Designing an antibody Fv against a bacterial peptidyl-prolyl cis-trans isomerase

Target sequence: MRRVLEGDTVSLHLVARVAGTGELLDSTRETNEPLSFVVGRHTVIPGLEDAVTGMSVGEVRSVDVSPERAFGLRDERRVTEIERDRVPPEAEEGDILRVDGAPMKVIEITGSFVVVDGNHPLAGKALSLEVELLDIAGVAPAAGGAPA

Starting Fv, numbered sequentially along each chain: VH: EVQLQQSGPELVQPGASVKISCKTSGYTFTDDLIHWVKQSHGKSLEWIGGINPDTGGPSYKQSFKDKATLTVDKSSSTAYMELNSLTSEDSAVYYCATERFDYWGQGTLVTVSA VL: DILLTQSPAILSVSPGERVSFSCRASQSVNQFLHWFQQRINGSPRLLIEYATLPQSGIPSRFSGSGSGTDFTLTINSVESEDIADYYCQQSGLFRITFGSGTKLEIK

Backbone model:
């Protein structure tokens, strides 16, 4: 039985959610449009490459992916304070602002300053992935190979 | 400043192949995925796929995995898309873009005519 | 792919009017929804990231709102240079989807 190895091209269905809350992040099943990529080429998050490795066609695998294998850990140094007058008066907690060129999420508003968070929105979040492997194809020979 | 400069327009016969280049400058080529997008006349934008320029690893929308081949040349900071077995359905403008889509190439018109 | 339906297909307004563009997703995209402007013969231009965040250099008359499945791009007071097609885009974890588009015309 063939199993996925590094260098293989895979096609798969994927449902991705935030672990714990169940918030849907992406699903190929609703559009019936599978994802294809070459394993081990870092075109997708590491946790997905981990999950698909060793799968056989037709297998469904459910995995939890740690933040380190998804969008990374939170960096508390990306949380800063800015003066209230740099922020629109209608701004609310949860809003995203551009501060000095970078996207920052408002996490606290006081009368004098606003606390903003420059982390990726999914930083620190574990993911739940459901993967169904549809196809495995090997890597074609290097450039200059004869036509098949 | 960041720039993506694409190769010029192509007029080709059905069944031929075409290879479009996207030369980048103004940033570190290996830091961003490069996306490719199709726009047929009078239609919306359609994502074709993306490529990690550090590893050369592509990903594709399923409908394009047998139509398009994405490659890179790190030494020239250039991404390529090859379209094979062209038909009139492939006539479109093709764009390259950076990972966040904050920078786009100028587009390459491909016209497939009998 | 997530289906992104934009309505209406065409908006015709007079200069100075407020205009809103609708984008509806077939499933929640949270705040991973972005807006683009494409002038005739031009490349797409990123206007709004994460539903609400304007790109640097975008005129303040442009704003975005919404989350989940319903999103709106608003031009507070339309100018002639705003004649363009407008697209929403979902940046999925592994895939990218563009909306059907809305053409803005000036009467």

All structures and binding outcomes here come from computation, not experiment.

1. The starting design is the first reference. Light E49K changes a framework glutamate that forms a salt bridge with target R98. With this change, predicted affinity falls sharply. No reliable bound structure emerges, probably because lysine replaces attraction to R98 with repulsion.

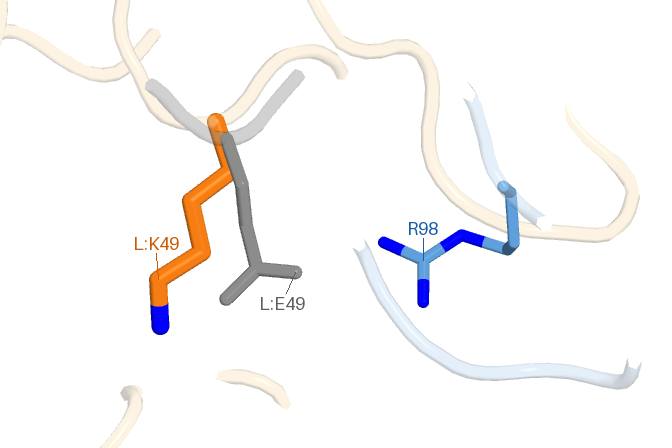
Light E49K beside target R98, with the old side chain gray, the new one orange and the target blue. Only one of the repeated predictions is pictured each time, with dashes for its possible hydrogen bonds; the text follows the consensus of the predictions, so the two can differ.

2. Light L53F+P54L changes CDR-L2, where L53 rests against target I96, L97, R98 and P103, and the P54 backbone hydrogen-bonds to R98. On evaluation, this variant is predicted to bind far more weakly than the reference. Its placement is uncertain. Phenylalanine may crowd the site, or losing proline may loosen the loop.

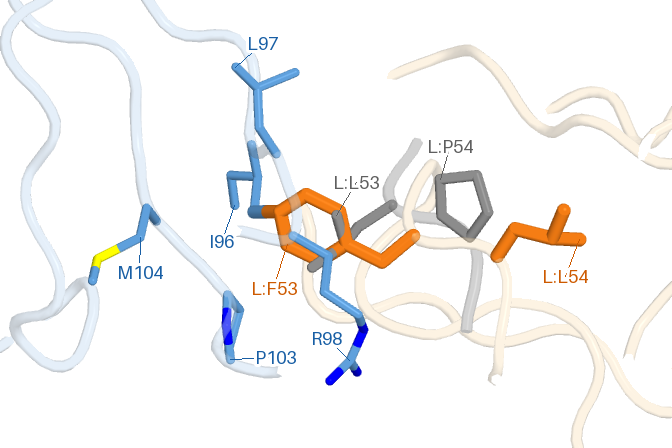
Light L53F+P54L with target I96, L97, R98, P103 and M104.

3. Heavy L33F+P58A changes L33, which has no lasting target contact, and P58, which lies against target V38. Affinity is expected to stay about the same, so the reference stands. Heavy F33 reaches target T43, while A58 only grazes V38 and its surroundings. A small gain may offset a small loss.

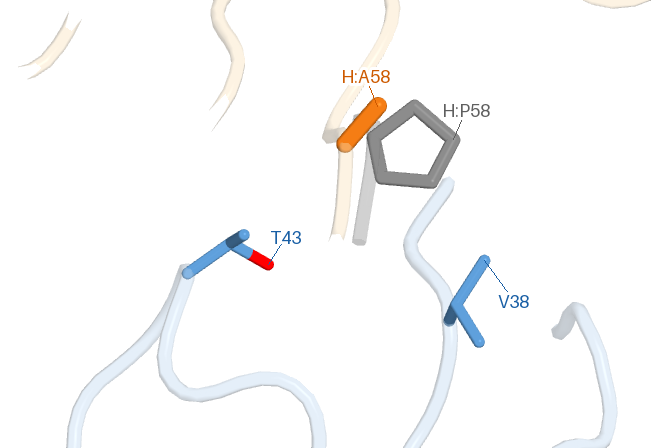
Heavy P58A with target V38 and T43.

4. Light L53D+S56E replaces the leucine on the target's I96 to R98 stretch and a serine that brushes R98. With these changes, predicted affinity drops steeply. No dependable complex is modelled. Although acids might seem suited to R98, aspartate probably sacrifices useful nonpolar contact.

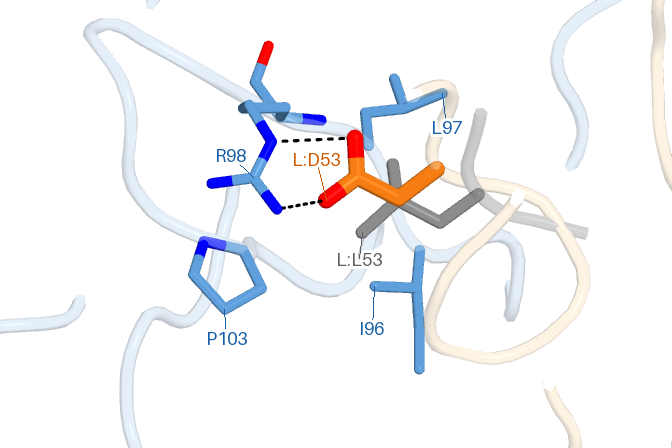
Light L53D with target I96, L97, R98 and P103.

5. This variant combines heavy S59N with light N30R+F94L. Heavy S59 touches target F37, light N30 skims target E23 to L25, and light F94 sits among target L14, L35, V44, I45 and L48. The variant is predicted to bind more weakly than the reference. Its position on the target is unresolved. Leucine may underfill that hydrophobic pocket, though the other changes could be responsible.

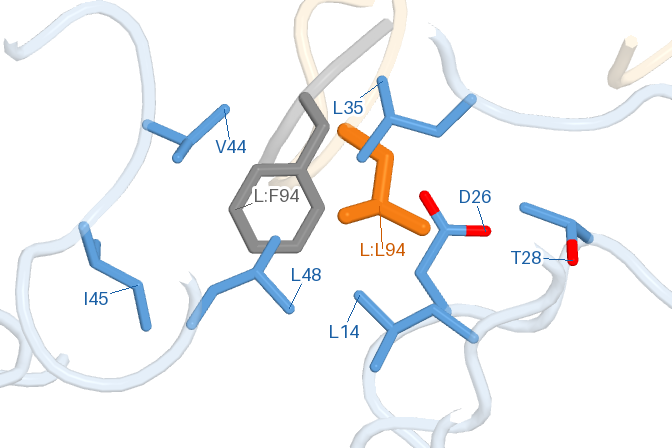
Light F94L with target L14, D26, T28, L35, V44, I45 and L48.

6. Next is heavy N52L with light Q27L+S28E. Heavy N52 hydrogen-bonds to the backbone of target R41 and H42, while light Q27 touches target L24 and light S28 grazes it. Affinity is expected to increase, and this variant becomes the reference. Heavy L52 lies against H42, light L27 spans target L24 and E30, and light E28 makes no steady contact. Added nonpolar contact plausibly outweighs the lost hydrogen bonds, but no change is tested alone.

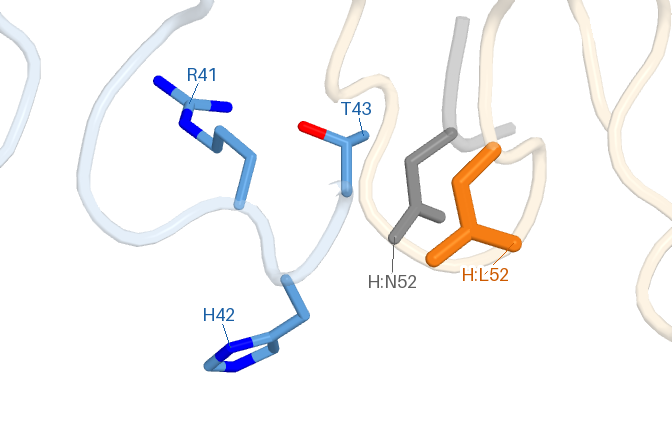
Heavy N52L with target R41, H42 and T43.

7. Heavy P58Y comes with light Q31R. The proline touches target V38 and pairs with its backbone, and the glutamine brushes target G94, I96 and K105. With both changes, predicted affinity rises, and both carry forward. Heavy Y58 keeps the V38 contacts, while light R31 hydrogen-bonds to the G94 backbone and leans on I96. Nearby, heavy S59 gains a hydrogen bond to target T43. Either change could account for the improvement.

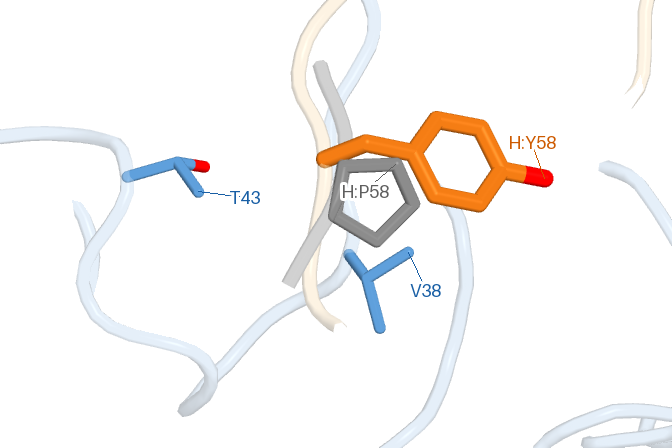
Heavy P58Y with target V38 and T43.

8. Light L53R changes only the leucine contacting target L97, R98 and P103. This variant is computed to bind far more weakly than the reference. No trustworthy binding geometry results. Arginine probably disrupts a snug nonpolar fit while bringing like charge close to R98.

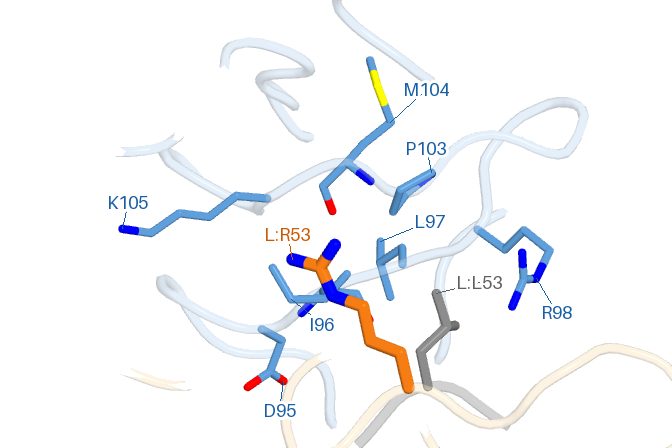
Light L53R, overlaid on the earlier design's pose, with target D95 to R98 and P103 to K105.

9. Heavy S59H joins light Y50F. The serine hydrogen-bonds to target T43, and the tyrosine touches target I96 and P103. Affinity is expected to stay roughly level, and neither change is kept. Heavy H59 contacts target F37 and T43 and hydrogen-bonds to the T43 backbone, while light F50 retains only P103. The effects may cancel.

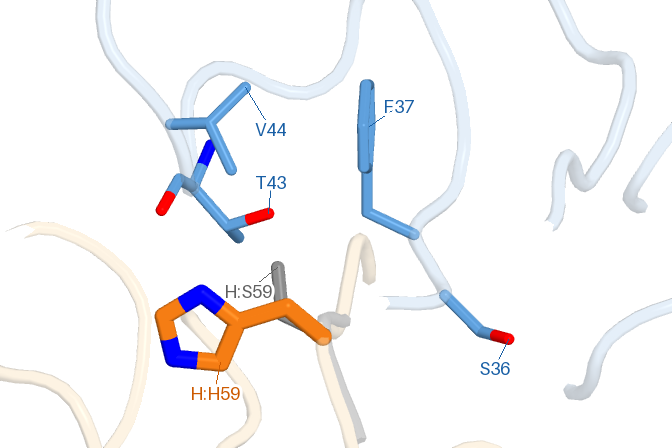
Heavy S59H with target S36, F37, T43 and V44.

10. Heavy L52R and light L53K replace the leucines lying against target H42 and target L97, R98 and P103, respectively. With this pair, predicted affinity falls sharply. The complex cannot be modelled with confidence. Both changes put positive charge near target arginines, R41 and R98, so either could be harmful.

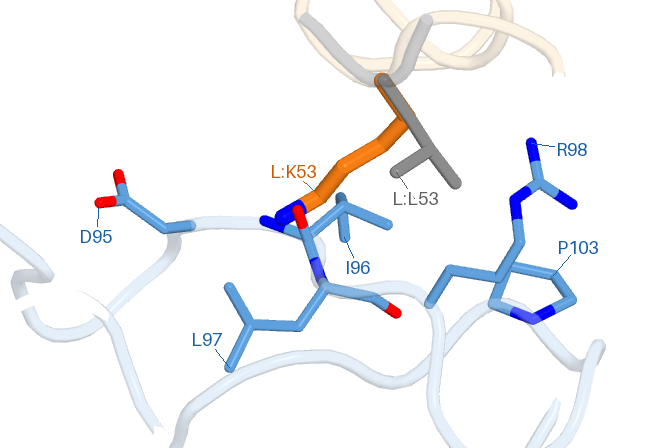
Light L53K, overlaid on the earlier design's pose, with target D95 to R98 and P103.

11. Heavy S59I removes the hydroxyl that hydrogen-bonds to target T43. This variant is predicted to bind far more strongly than the reference and takes its place. Heavy I59 nestles against target L35, F37 and T43. Heavy Y58 also gains a hydrogen bond to target T9, and heavy K65 reaches target S36. This lone change suggests that the largely nonpolar patch rewards a branched hydrophobic side chain more than a hydrogen bond.

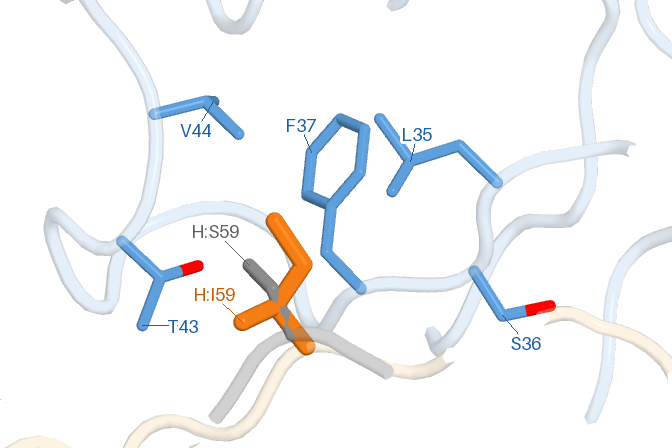
Heavy S59I with target L35, S36, F37, T43 and V44.

12. Heavy Y58A removes a ring that touches target T9 and V38, along with its hydrogen bond to T9. Affinity is expected to decrease, so tyrosine stays. Alanine makes only glancing contacts and appears too small to cover V38.

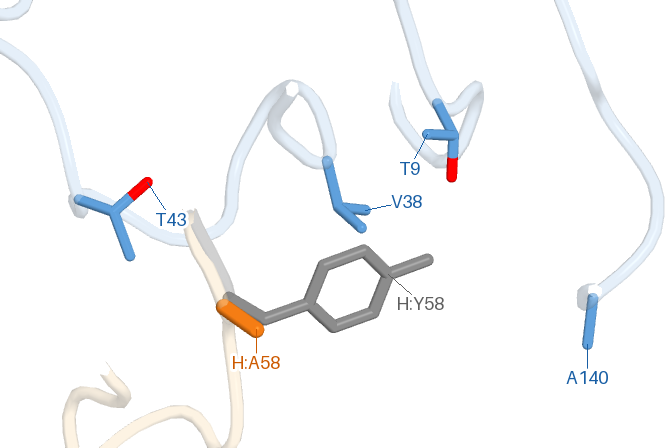
Heavy Y58A with target T9, V38, T43 and A140.

13. Heavy L33K+L52N comes with light L27Q. Heavy L33 has no steady partner, heavy L52 touches target H42, and light L27 touches target L24 and E30. With these changes, predicted affinity falls. Heavy K33 and N52 hydrogen-bond to the backbone of target T43 and H42, respectively, and light Q27 loses E30. This fits a preference for the leucines gained in variant 6, although K33 may contribute.

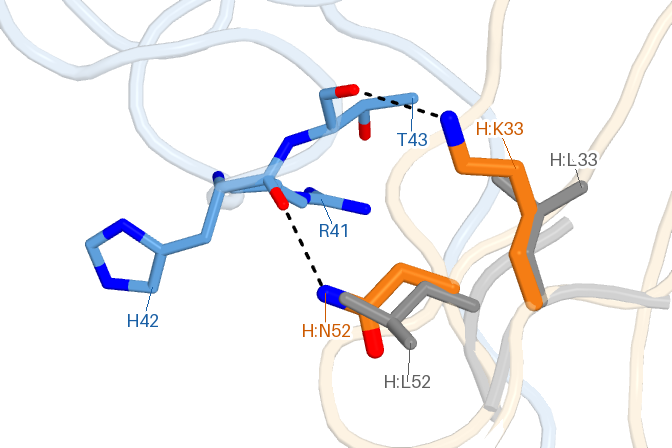
Heavy L33K+L52N with target R41, H42 and T43.

14. Heavy Y58P restores proline in place of the tyrosine contacting target T9 and V38. This variant is predicted to bind about as strongly as the reference, which is retained. Proline still covers V38, and the heavy G57 backbone gains a hydrogen bond to target T43. Covering V38 therefore seems more important than reaching T9.

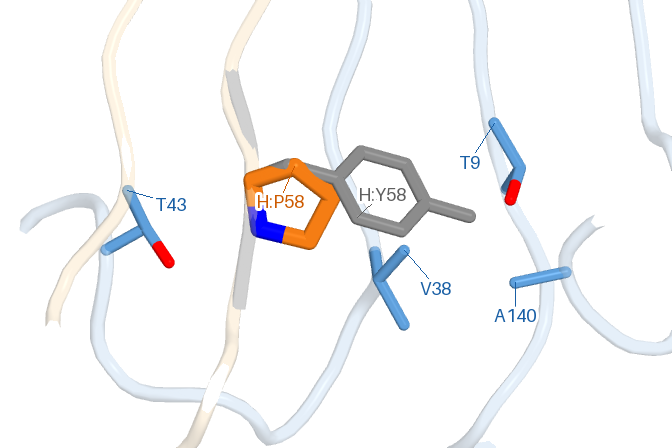
Heavy Y58P with target T9, V38, T43 and A140.

15. Heavy I59S comes with light L27Q+Q55E. Heavy I59 contacts target L35, F37 and T43, light L27 contacts target L24 and E30, and light Q55 hydrogen-bonds to target R98. Affinity is expected to decrease greatly. Light E55 forms a salt bridge with R98, but light Q27 loses E30, heavy S59 only hydrogen-bonds to T43, and heavy Y58 loses side-chain contact with target T9 and V38. Given variant 11, losing isoleucine is probably a major cause.

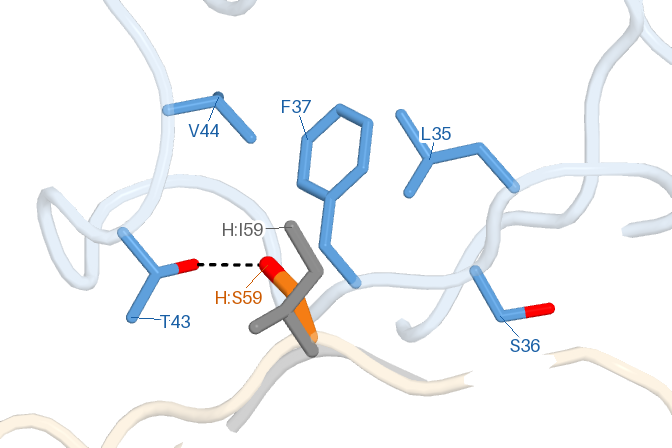
Heavy I59S with target L35, S36, F37, T43 and V44.

The best design is variant 11, predicted to bind far more strongly than the start. It carries heavy N52L+P58Y+S59I and light Q27L+S28E+Q31R.

Final Fv: VH: EVQLQQSGPELVQPGASVKISCKTSGYTFTDDLIHWVKQSHGKSLEWIGGILPDTGGYIYKQSFKDKATLTVDKSSSTAYMELNSLTSEDSAVYYCATERFDYWGQGTLVTVSA VL: DILLTQSPAILSVSPGERVSFSCRASLEVNRFLHWFQQRINGSPRLLIEYATLPQSGIPSRFSGSGSGTDFTLTINSVESEDIADYYCQQSGLFRITFGSGTKLEIK

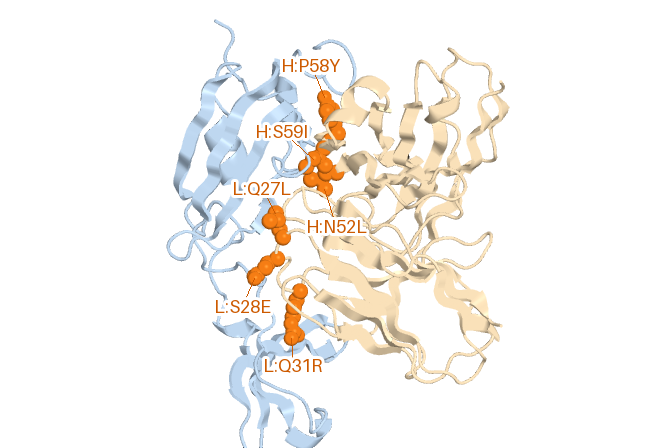
The final complex, with the target pale blue, the binder pale orange and side chains that differ from the start as orange spheres.

Against this target, the predictions favor hydrophobic contact, most clearly isoleucine at heavy 59 against target L35, F37 and T43. Heavy 58 suits tyrosine or proline over target V38. Leucines at heavy 52 and light 27, and phenylalanine in the pocket at light 94, are supported only by combined changes. Light L93 and R95, never varied, also line the modelled interface, with R95 forming a salt bridge to target D26.

Around target R98, the predictions favor keeping glutamate at light 49 and leucine at light 53. They argue against positive charge at either position, against shrinking heavy 58 to alanine, and against trading hydrophobic contact for an extra hydrogen bond or salt bridge.